The target is Fucolectin-1-like isoform X1 from Gymnophiona.

Target sequence: MHFPLILLLGIGVYRGIEADSDCSPRPGEKNIASTGVATQSSLYLKDFPRLANDGIRSTYYYKGFCSCTTKESNPWWRLDLQRTWKIRSVVLVNPSDCCINLLWGAQIRIGNRSDNNNPVCGTITNAAAGSSTRLCCAGMEGRYVSVVIPGRKEWLSLCEVEVYPMLQDESECKQLDVQPDSYNSIQVLKLSV

Starting minibinder sequence: QELDFEDREATDEEIEEAVADFEEMAGDMLNEEFAIFFAKRWAGYGNPRNAERILDAIRRRRQ

Here is the predicted structure of the unmutated complex.
Amino acid sequence: MHFPLILLLGIGVYRGIEADSDCSPRPGEKNIASTGVATQSSLYLKDFPRLANDGIRSTYYYKGFCSCTTKESNPWWRLDLQRTWKIRSVVLVNPSDCCINLLWGAQIRIGNRSDNNNPVCGTITNAAAGSSTRLCCAGMEGRYVSVVIPGRKEWLSLCEVEVYPMLQDESECKQLDVQPDSYNSIQVLKLSV
Amino acid sequence: QELDFEDREATDEEIEEAVADFEEMAGDMLNEEFAIFFAKRWAGYGNPRNAERILDAIRRRRQ
């Protein structure tokens, strides 16, 4: 018995549309993480915080692409975007060659406080090797994006953090709307229903 | 890391610490490239034998 192609296309299309339209980067959006300054709570070896915002989406810790704190309570990584942004989505990239499940329960926080105590955008519930997790931040405003593992002693290792802002609003065009009394047949046709 | 810049052999305690960290970070994964990289990074620049000793200790634990 052959699986209906319609079911596979339907699931793929709706799942892609729902995921892409809600959280995915829009055409013309750019990852702004590399313009920010990364810091973290501690430094394991030479796993500097800037490795997580250098724009390289490699999952290989052994190639030197991932940040890492020491194993400590409530470890954090924080990105200072240098100004307030409306954040549409954040992507976290997990290592593929070590450190599986270390990100489980990590919180992504967005706001204007530099103490990592900003509102939560999302929590990591899938820390599979080499996984990329996209978090919907729905336009939360913030200068700081932080990743925190609360309530346990752990390494915090990140191969990449990407930040995608909301597109600029085009509200200026709406201020030029023609008054209804100067608008001919189109406005009258809409009212005749 | 203090070991990064000192031209000395790592102590047995330092080797054990490196191996313990490696084991916890690697878990059940068998990745030789990660083991080599980890040992080199942990050992630092001070004494090149330290990376070899850490890597040898990792390999013995994984046998």
């Amino acid at each position: 018995m052959h699986f209906p192609l319609i079911l596979l296309l339907g699931i793929g299309v709706y799942r892609g549309i729902e995921a892409d339209s809600d959280c995915s980067p829009r055409p013309g959006e750019k990852n702004i993480a590399s313009t920010g300054v990364a810091t973290q709570s501690s430094l394991y070896l030479k796993d500097f915080p800037r490795l997580a915002n250098d724009g390289i989406r490699s999952t290989y810790y052994y190639k030197g692409f991932c940040s890492c704190t020491t194993k400590e309570s409530n470890p954090w990584w924080r990105l200072d975007l240098q100004r307030t942004w409306k954040i549409r989505s954040v992507v976290l990239v997990n290592p593929s060659d070590c450190c599986i499940n270390l990100l489980w329960g990590a919180q992504i926080r967005i706001g204007n406080r530099s103490d990592n105590n900003n509102p939560v955008c999302g929590t990591i519930t899938n820390a599979a090797a080499g996984s990329s997790t996209r978090l919907c931040c729905a336009g939360m405003e913030g200068r700081y994006v932080s990743v925190v593992i609360p309530g346990r002693k752990e390494w915090l290792s990140l191969c990449e953090v990407e930040v995608y802002p909301m597109l600029q609003d085009e509200s200026e065009c709406k201020q030029l709307d023609v008054q209804p009394d100067s608008y001919n047949s189109i406005q009258v046709l809409k009212l005749s229903v | 890391q203090e070991l990064d810049f000192e031209d000395r052999e790592a102590t047995d305690e330092e080797i054990e610490e490196a191996v313990a960290d490696f084991e916890e970070m690697a878990g059940d994964m068998l990745n030789e490239e990660f083991a080599i990289f980890f040992a080199k990074r942990w050992a630092g620049y001070g004494n090149p034998r330290n990376a070899e000793r850490i890597l040898d200790a990792i390999r013995r634990r994984r046998q």

All structures and binding outcomes described here are computed predictions, not measurements.

## Mutant 1

In M29D+E33D+F34S+W42Y, binder M29 originally contacts target D97, C98 and I100, E33 meets target Y62, F34 meets target Y61 and C98, and W42 meets target L45. Due to these changes, the predicted interaction is undermined. The binder shifts, D29 only grazes target D97, D33 disengages and S34 moves to target Y62. Lost nonpolar contact may contribute, but no change is isolated.

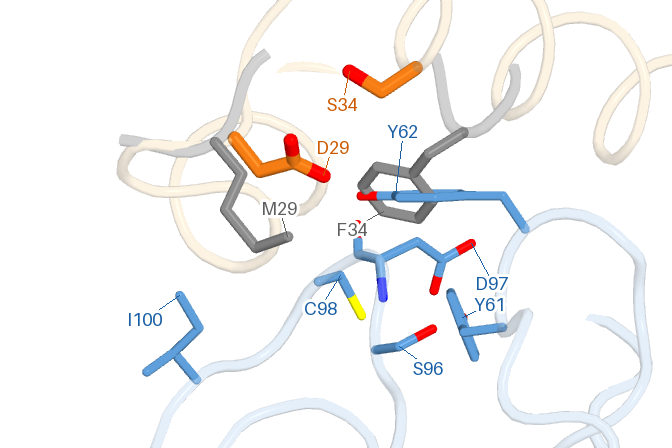
F34S and M29D near target Y61, Y62, D97, C98 and I100, with old side chains gray, new ones orange and target residues blue. Each close-up shows one of several predicted models, with close polar atoms joined by dashes; the discussion ignores those that don't recur across predictions.

## Mutant 2

D21F+F38Y+R41E+Y45L replaces binder D21, which hydrogen-bonds to target Y44 and touches W155, and R41, which forms a salt bridge with target D47. Binder F38 and Y45 contact target Y44 and K46, respectively. The call is that predicted binding is far down. No reliable placement emerges, possibly because the hydrogen bond is removed and E41 would face a like charge.

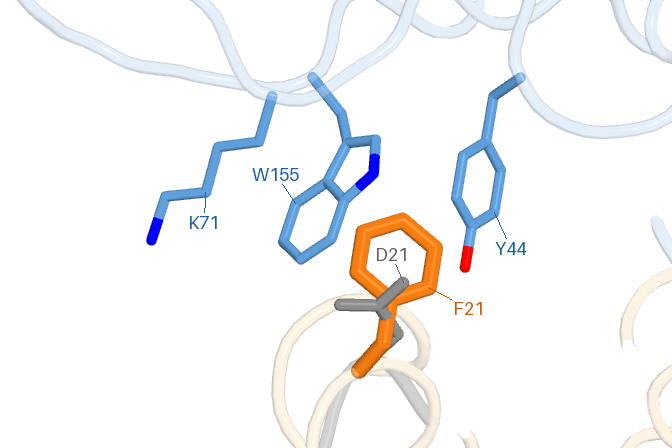
D21F overlaid on the parent pose, beside target Y44, K71 and W155.

## Mutant 3

M25L alters a binder residue nestled among target Y44, Y61, C99 and W155. The change probably leaves the binder holding the target about as tightly, and is not retained. L25 loses target Y61 but keeps the rest, including a backbone hydrogen bond to C99, so either hydrophobic side chain appears adequate.

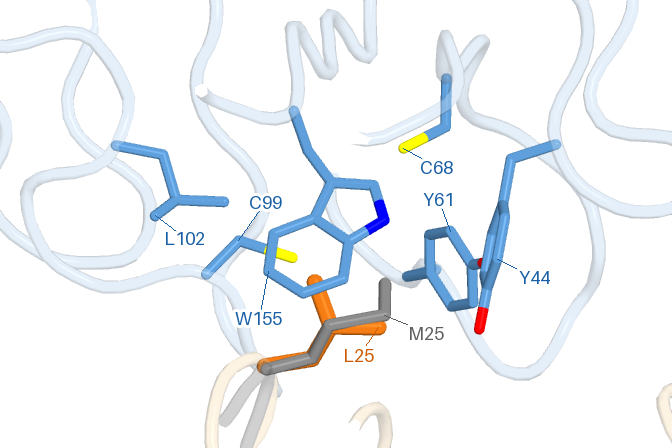
M25L among target Y44, Y61, C99 and W155.

## Mutant 4

In N31Q+E33V+F38N+R41Y, the original binder N31 and E33 lie by target Y62, F38 rests against target Y44, and R41 pairs with target D47. Predicted affinity turns out much lower. The complex cannot be modelled with confidence; losing both an aromatic contact and the salt bridge is a plausible cause.

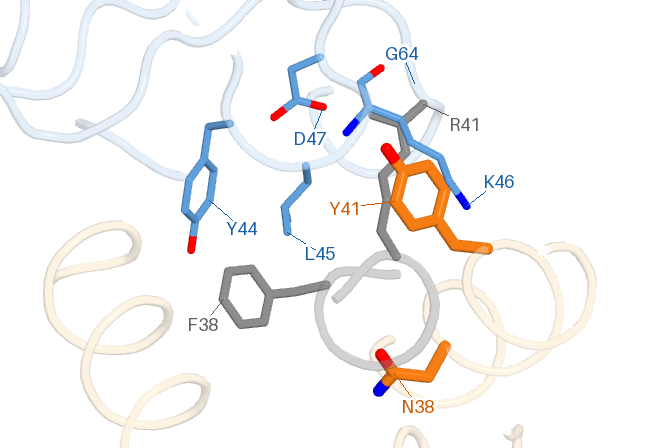
R41Y and F38N overlaid on the parent pose, near target Y44, L45, K46 and D47.

## Mutant 5

E24W+M29F+F37W+Y45F replaces binder E24, the salt-bridge partner of target K71, and M29, which lies against target D97, C98 and I100. Binder F37 touches target Y61, Y62 and G64, and binder Y45 hydrogen-bonds to target K46. The modelled interaction is severely undermined. The binder finds no dependable position, perhaps because larger rings crowd the interface while polar links disappear.

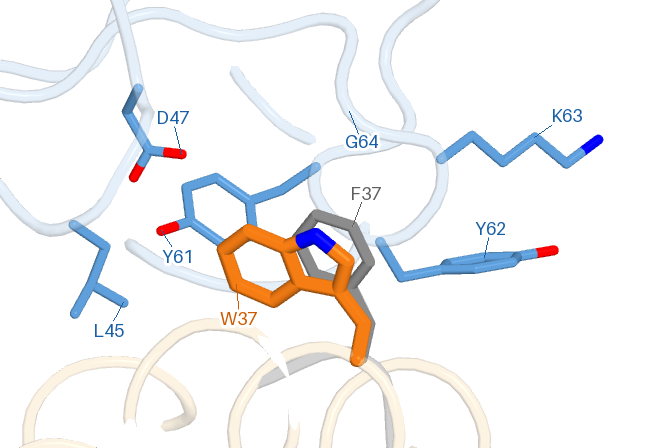
F37W overlaid on the parent pose, near target Y61, Y62 and G64.

## Mutant 6

M29E+N31F+F34S+W42Y revisits the binder residues facing target D97, C98 and I100 (M29), Y61 and C98 (F34), and L45 (W42), along with the peripheral N31. Here the prediction is that binding is roughly flat, so the parent sequence stays. Binder E29 and F31 make no lasting contact, but F22, S34 and F38 reach target Y62, and E33 pairs with target K63. These gains may offset the losses.

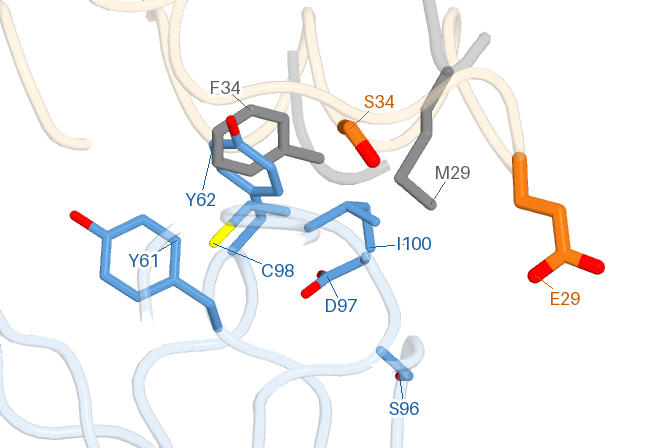
F34S and M29E near target Y61, Y62, D97, C98 and I100.

## Mutant 7

W42Y alone changes the helix 2 residue that covers target L45. It probably leaves the binder attached less tightly. Binder Y42 still meets target L45, and binder E33 and F34 add interactions with target Y62, so the contacts do not explain the decline.

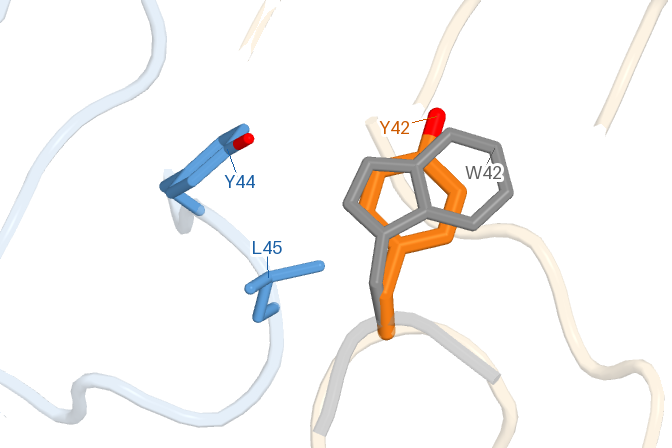
W42Y beside target Y44 and L45.

## Mutant 8

D21W changes only the helix 1 aspartate that hydrogen-bonds to target Y44 and touches W155. Computed affinity turns out far lower. No trustworthy binding mode is found, suggesting that this site needs a small hydrogen-bond acceptor and poorly accommodates a bulky ring.

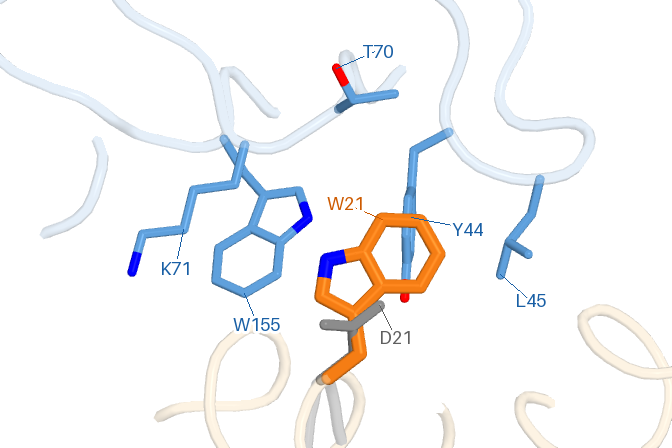
D21W overlaid on the parent pose, near target Y44, K71 and W155.

## Mutant 9

E2Q+M25L+F37L+W42Y combines a change at binder E2, which has no stable target contact, with changes at M25 (by target Y44, Y61, C99 and W155), F37 (by target Y61, Y62 and G64) and W42 (by target L45). Due to this combination, the predicted interaction is reinforced, and the mutant becomes the parent sequence.

Binder Q2 hydrogen-bonds to the backbone of target L45. Binder L25, L37 and F34 no longer touch target Y61, while F22, F34 and F38 join L37 around target Y62. Neither M25L nor W42Y helps alone, so the gain presumably involves the other changes or their combination.

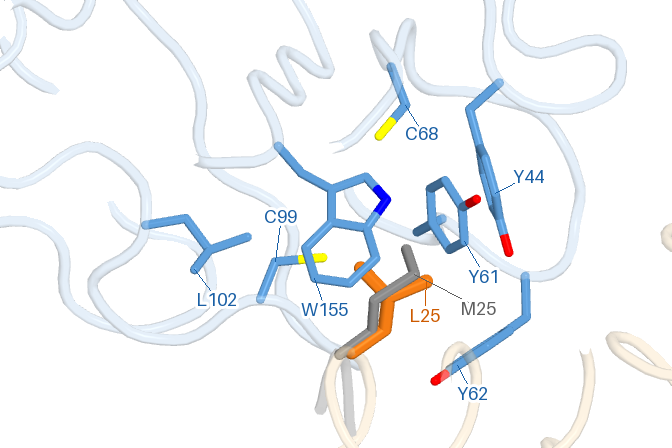
M25L near target Y44, Y61, Y62, C99 and W155.

## Mutant 10

Q2F replaces the binder glutamine that touches target L45 and bonds to its backbone. The call for Q2F is that modelled binding is about flat, and the parent sequence stands. F2 keeps the contact without the hydrogen bond, which therefore seems dispensable.

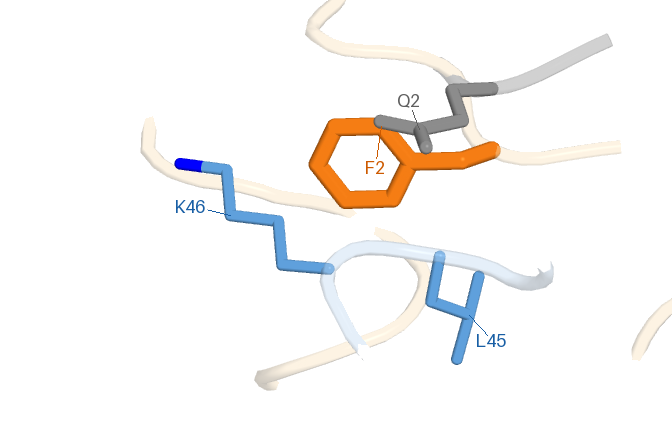
Q2F beside target L45 and K46.

## Mutant 11

F34G removes a helix 2 side chain that now contacts target Y62 and D97. It probably leaves the binder holding the target more tightly, and is carried into the parent sequence. Binder G34 only brushes target Y62, but F38 regains target Y44. Binder E24 gains a hydrogen bond to target W155 and no longer lies close to the like-charged target E154. Removing the ring may let the helices settle more favorably.

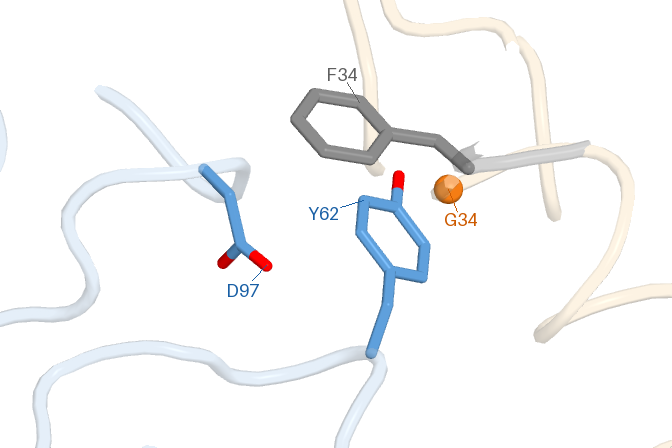
F34G near target Y62 and D97.

## Mutant 12

A10M affects a binder loop residue with no persistent target contact. Expected affinity turns out essentially unchanged, and the change is dropped. M10 also stays clear of the target, which likely explains the lack of effect.

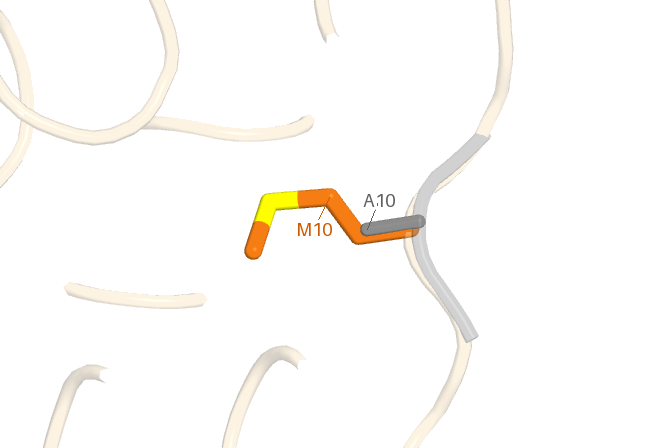
A10M, with no target residue close enough to be drawn.

## Mutant 13

Q2E+D4E+N31F+G34A alters binder residues that, in the current parent, only skim the target: Q2 and D4 near target K46, and N31 and G34 near target Y62. Due to these changes, the computed interaction is badly undermined. The binder cannot be placed reliably. A methyl group at position 34 might interfere, but such light contacts do not explain so large a loss.

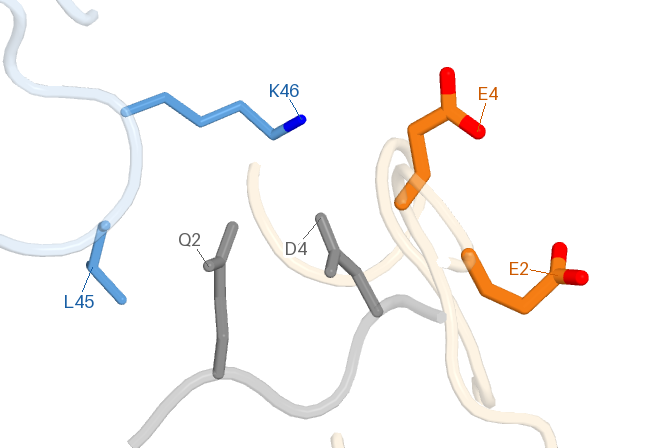
Q2E and D4E overlaid on the parent pose, near target L45 and K46.

## Mutant 14

In M29L+E33D+R41M+Y42N, the original binder M29 contacts target D97, C98 and I100, E33 grazes target K63, and Y42 covers target L45. Binder R41 engages target D47 and the Y61 backbone. The prediction is that binding is sharply down, with no credible complex. As in mutants 2 and 4, loss of the arginine is a suspect, though it is never tested alone.

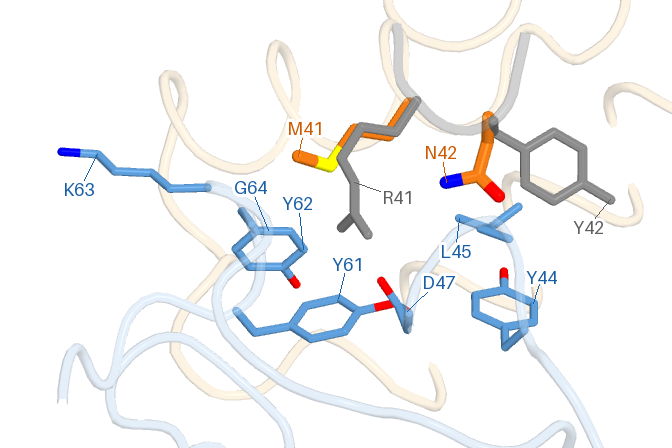
R41M and Y42N overlaid on the parent pose, near target L45, D47 and Y61.

## Mutant 15

D21M+L25M+G34S+N47Y changes binder D21 and L25, both against target Y44 and W155, along with G34, at the edge of target Y62, and the noncontacting N47. The set probably leaves the binder attached far less tightly. Binder M25 reaches target Y61 and S34 meets target Y62, but M21 lacks the hydrogen bond to target Y44. The contacts of binder E24 and F38 gained with F34G also go, in particular the hydrogen bond to target W155. Together these losses may outweigh the added packing.

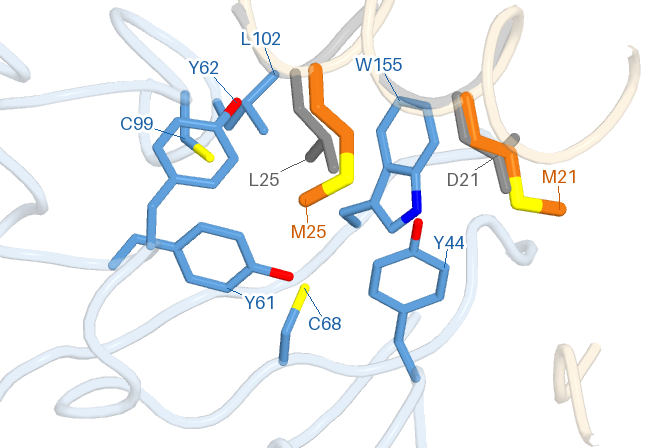
L25M and D21M near target Y44, Y61, C99 and W155.

## Mutant 16

D21A+F22E+E24R+Y45L replaces binder D21 (bonded to target Y44), F22 (against target Y62), E24 (bonded to target K71 and W155) and Y45 (lightly touching target K46). Predicted affinity turns out much lower, and the binder's position is unresolved. A21 cannot form the side-chain hydrogen bond, and R24 would likely repel target K71.

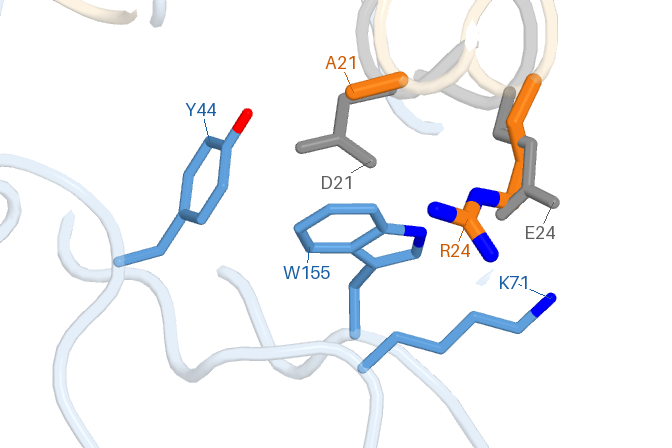
E24R and D21A overlaid on the parent pose, near target Y44, K71 and W155.

## Mutant 17

K40R changes a helix 2 residue with no sustained target contact. Due to K40R, the modelled interaction is greatly undermined. R40 does not engage the target either, yet binder F22 loses target Y62, M29 loses target C98, and E24 loses its hydrogen bond to target W155. The effect appears indirect, and the contacts do not reveal its origin.

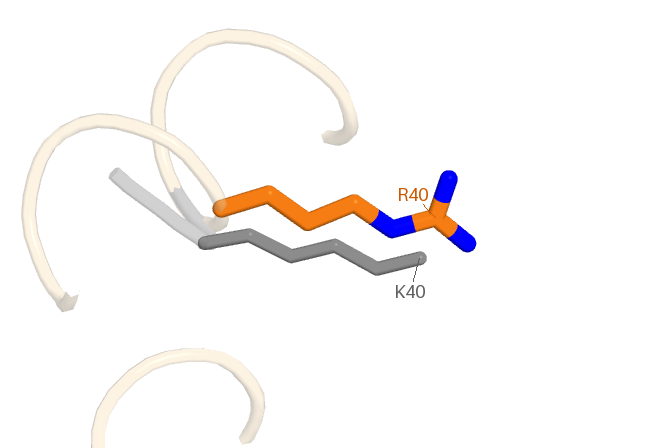
K40R, with no target residue close enough to be drawn.

## Final design and target preferences

The best design is mutant 11, carrying E2Q+M25L+F34G+F37L+W42Y. It is predicted to bind far better than the starting sequence, with a confidently modelled interface.

Final sequence: QQLDFEDREATDEEIEEAVADFEELAGDMLNEEGAILFAKRYAGYGNPRNAERILDAIRRRRQ

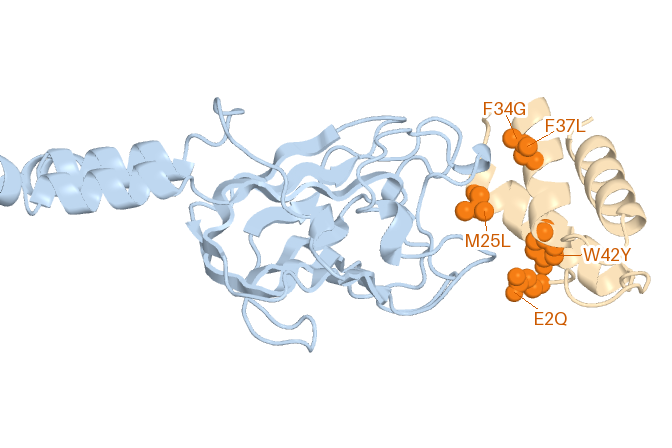
The final complex, with the target pale blue, the binder pale orange and side chains that differ from the start as orange spheres.

On binder helix 1, the predictions favor aspartate at 21 to hydrogen-bond to target Y44, glutamate at 24 for target K71 and W155, and leucine or methionine at 25, whose backbone bonds to target C99. On helix 2, they favor arginine at 41 for target D47. Of the three charged positions, only 21 is tested alone.

Nonpolar side chains complete the modelled interface: binder F22, L37 and F38 around target Y62, F38 also against target Y44, and Y42 against target L45. Binder M29 covers target D97, C98 and I100, although its replacement is tolerated in one combination. In this setting, glycine is favored over phenylalanine at binder position 34, while positions 2 and 10 allow some variation.

The predictions argue against nonpolar replacements at binder position 21, charge reversal at 24 or 41, and adding several bulky rings at once. They also disfavor K40R, which shows that even a conservative change without direct target contact can be costly.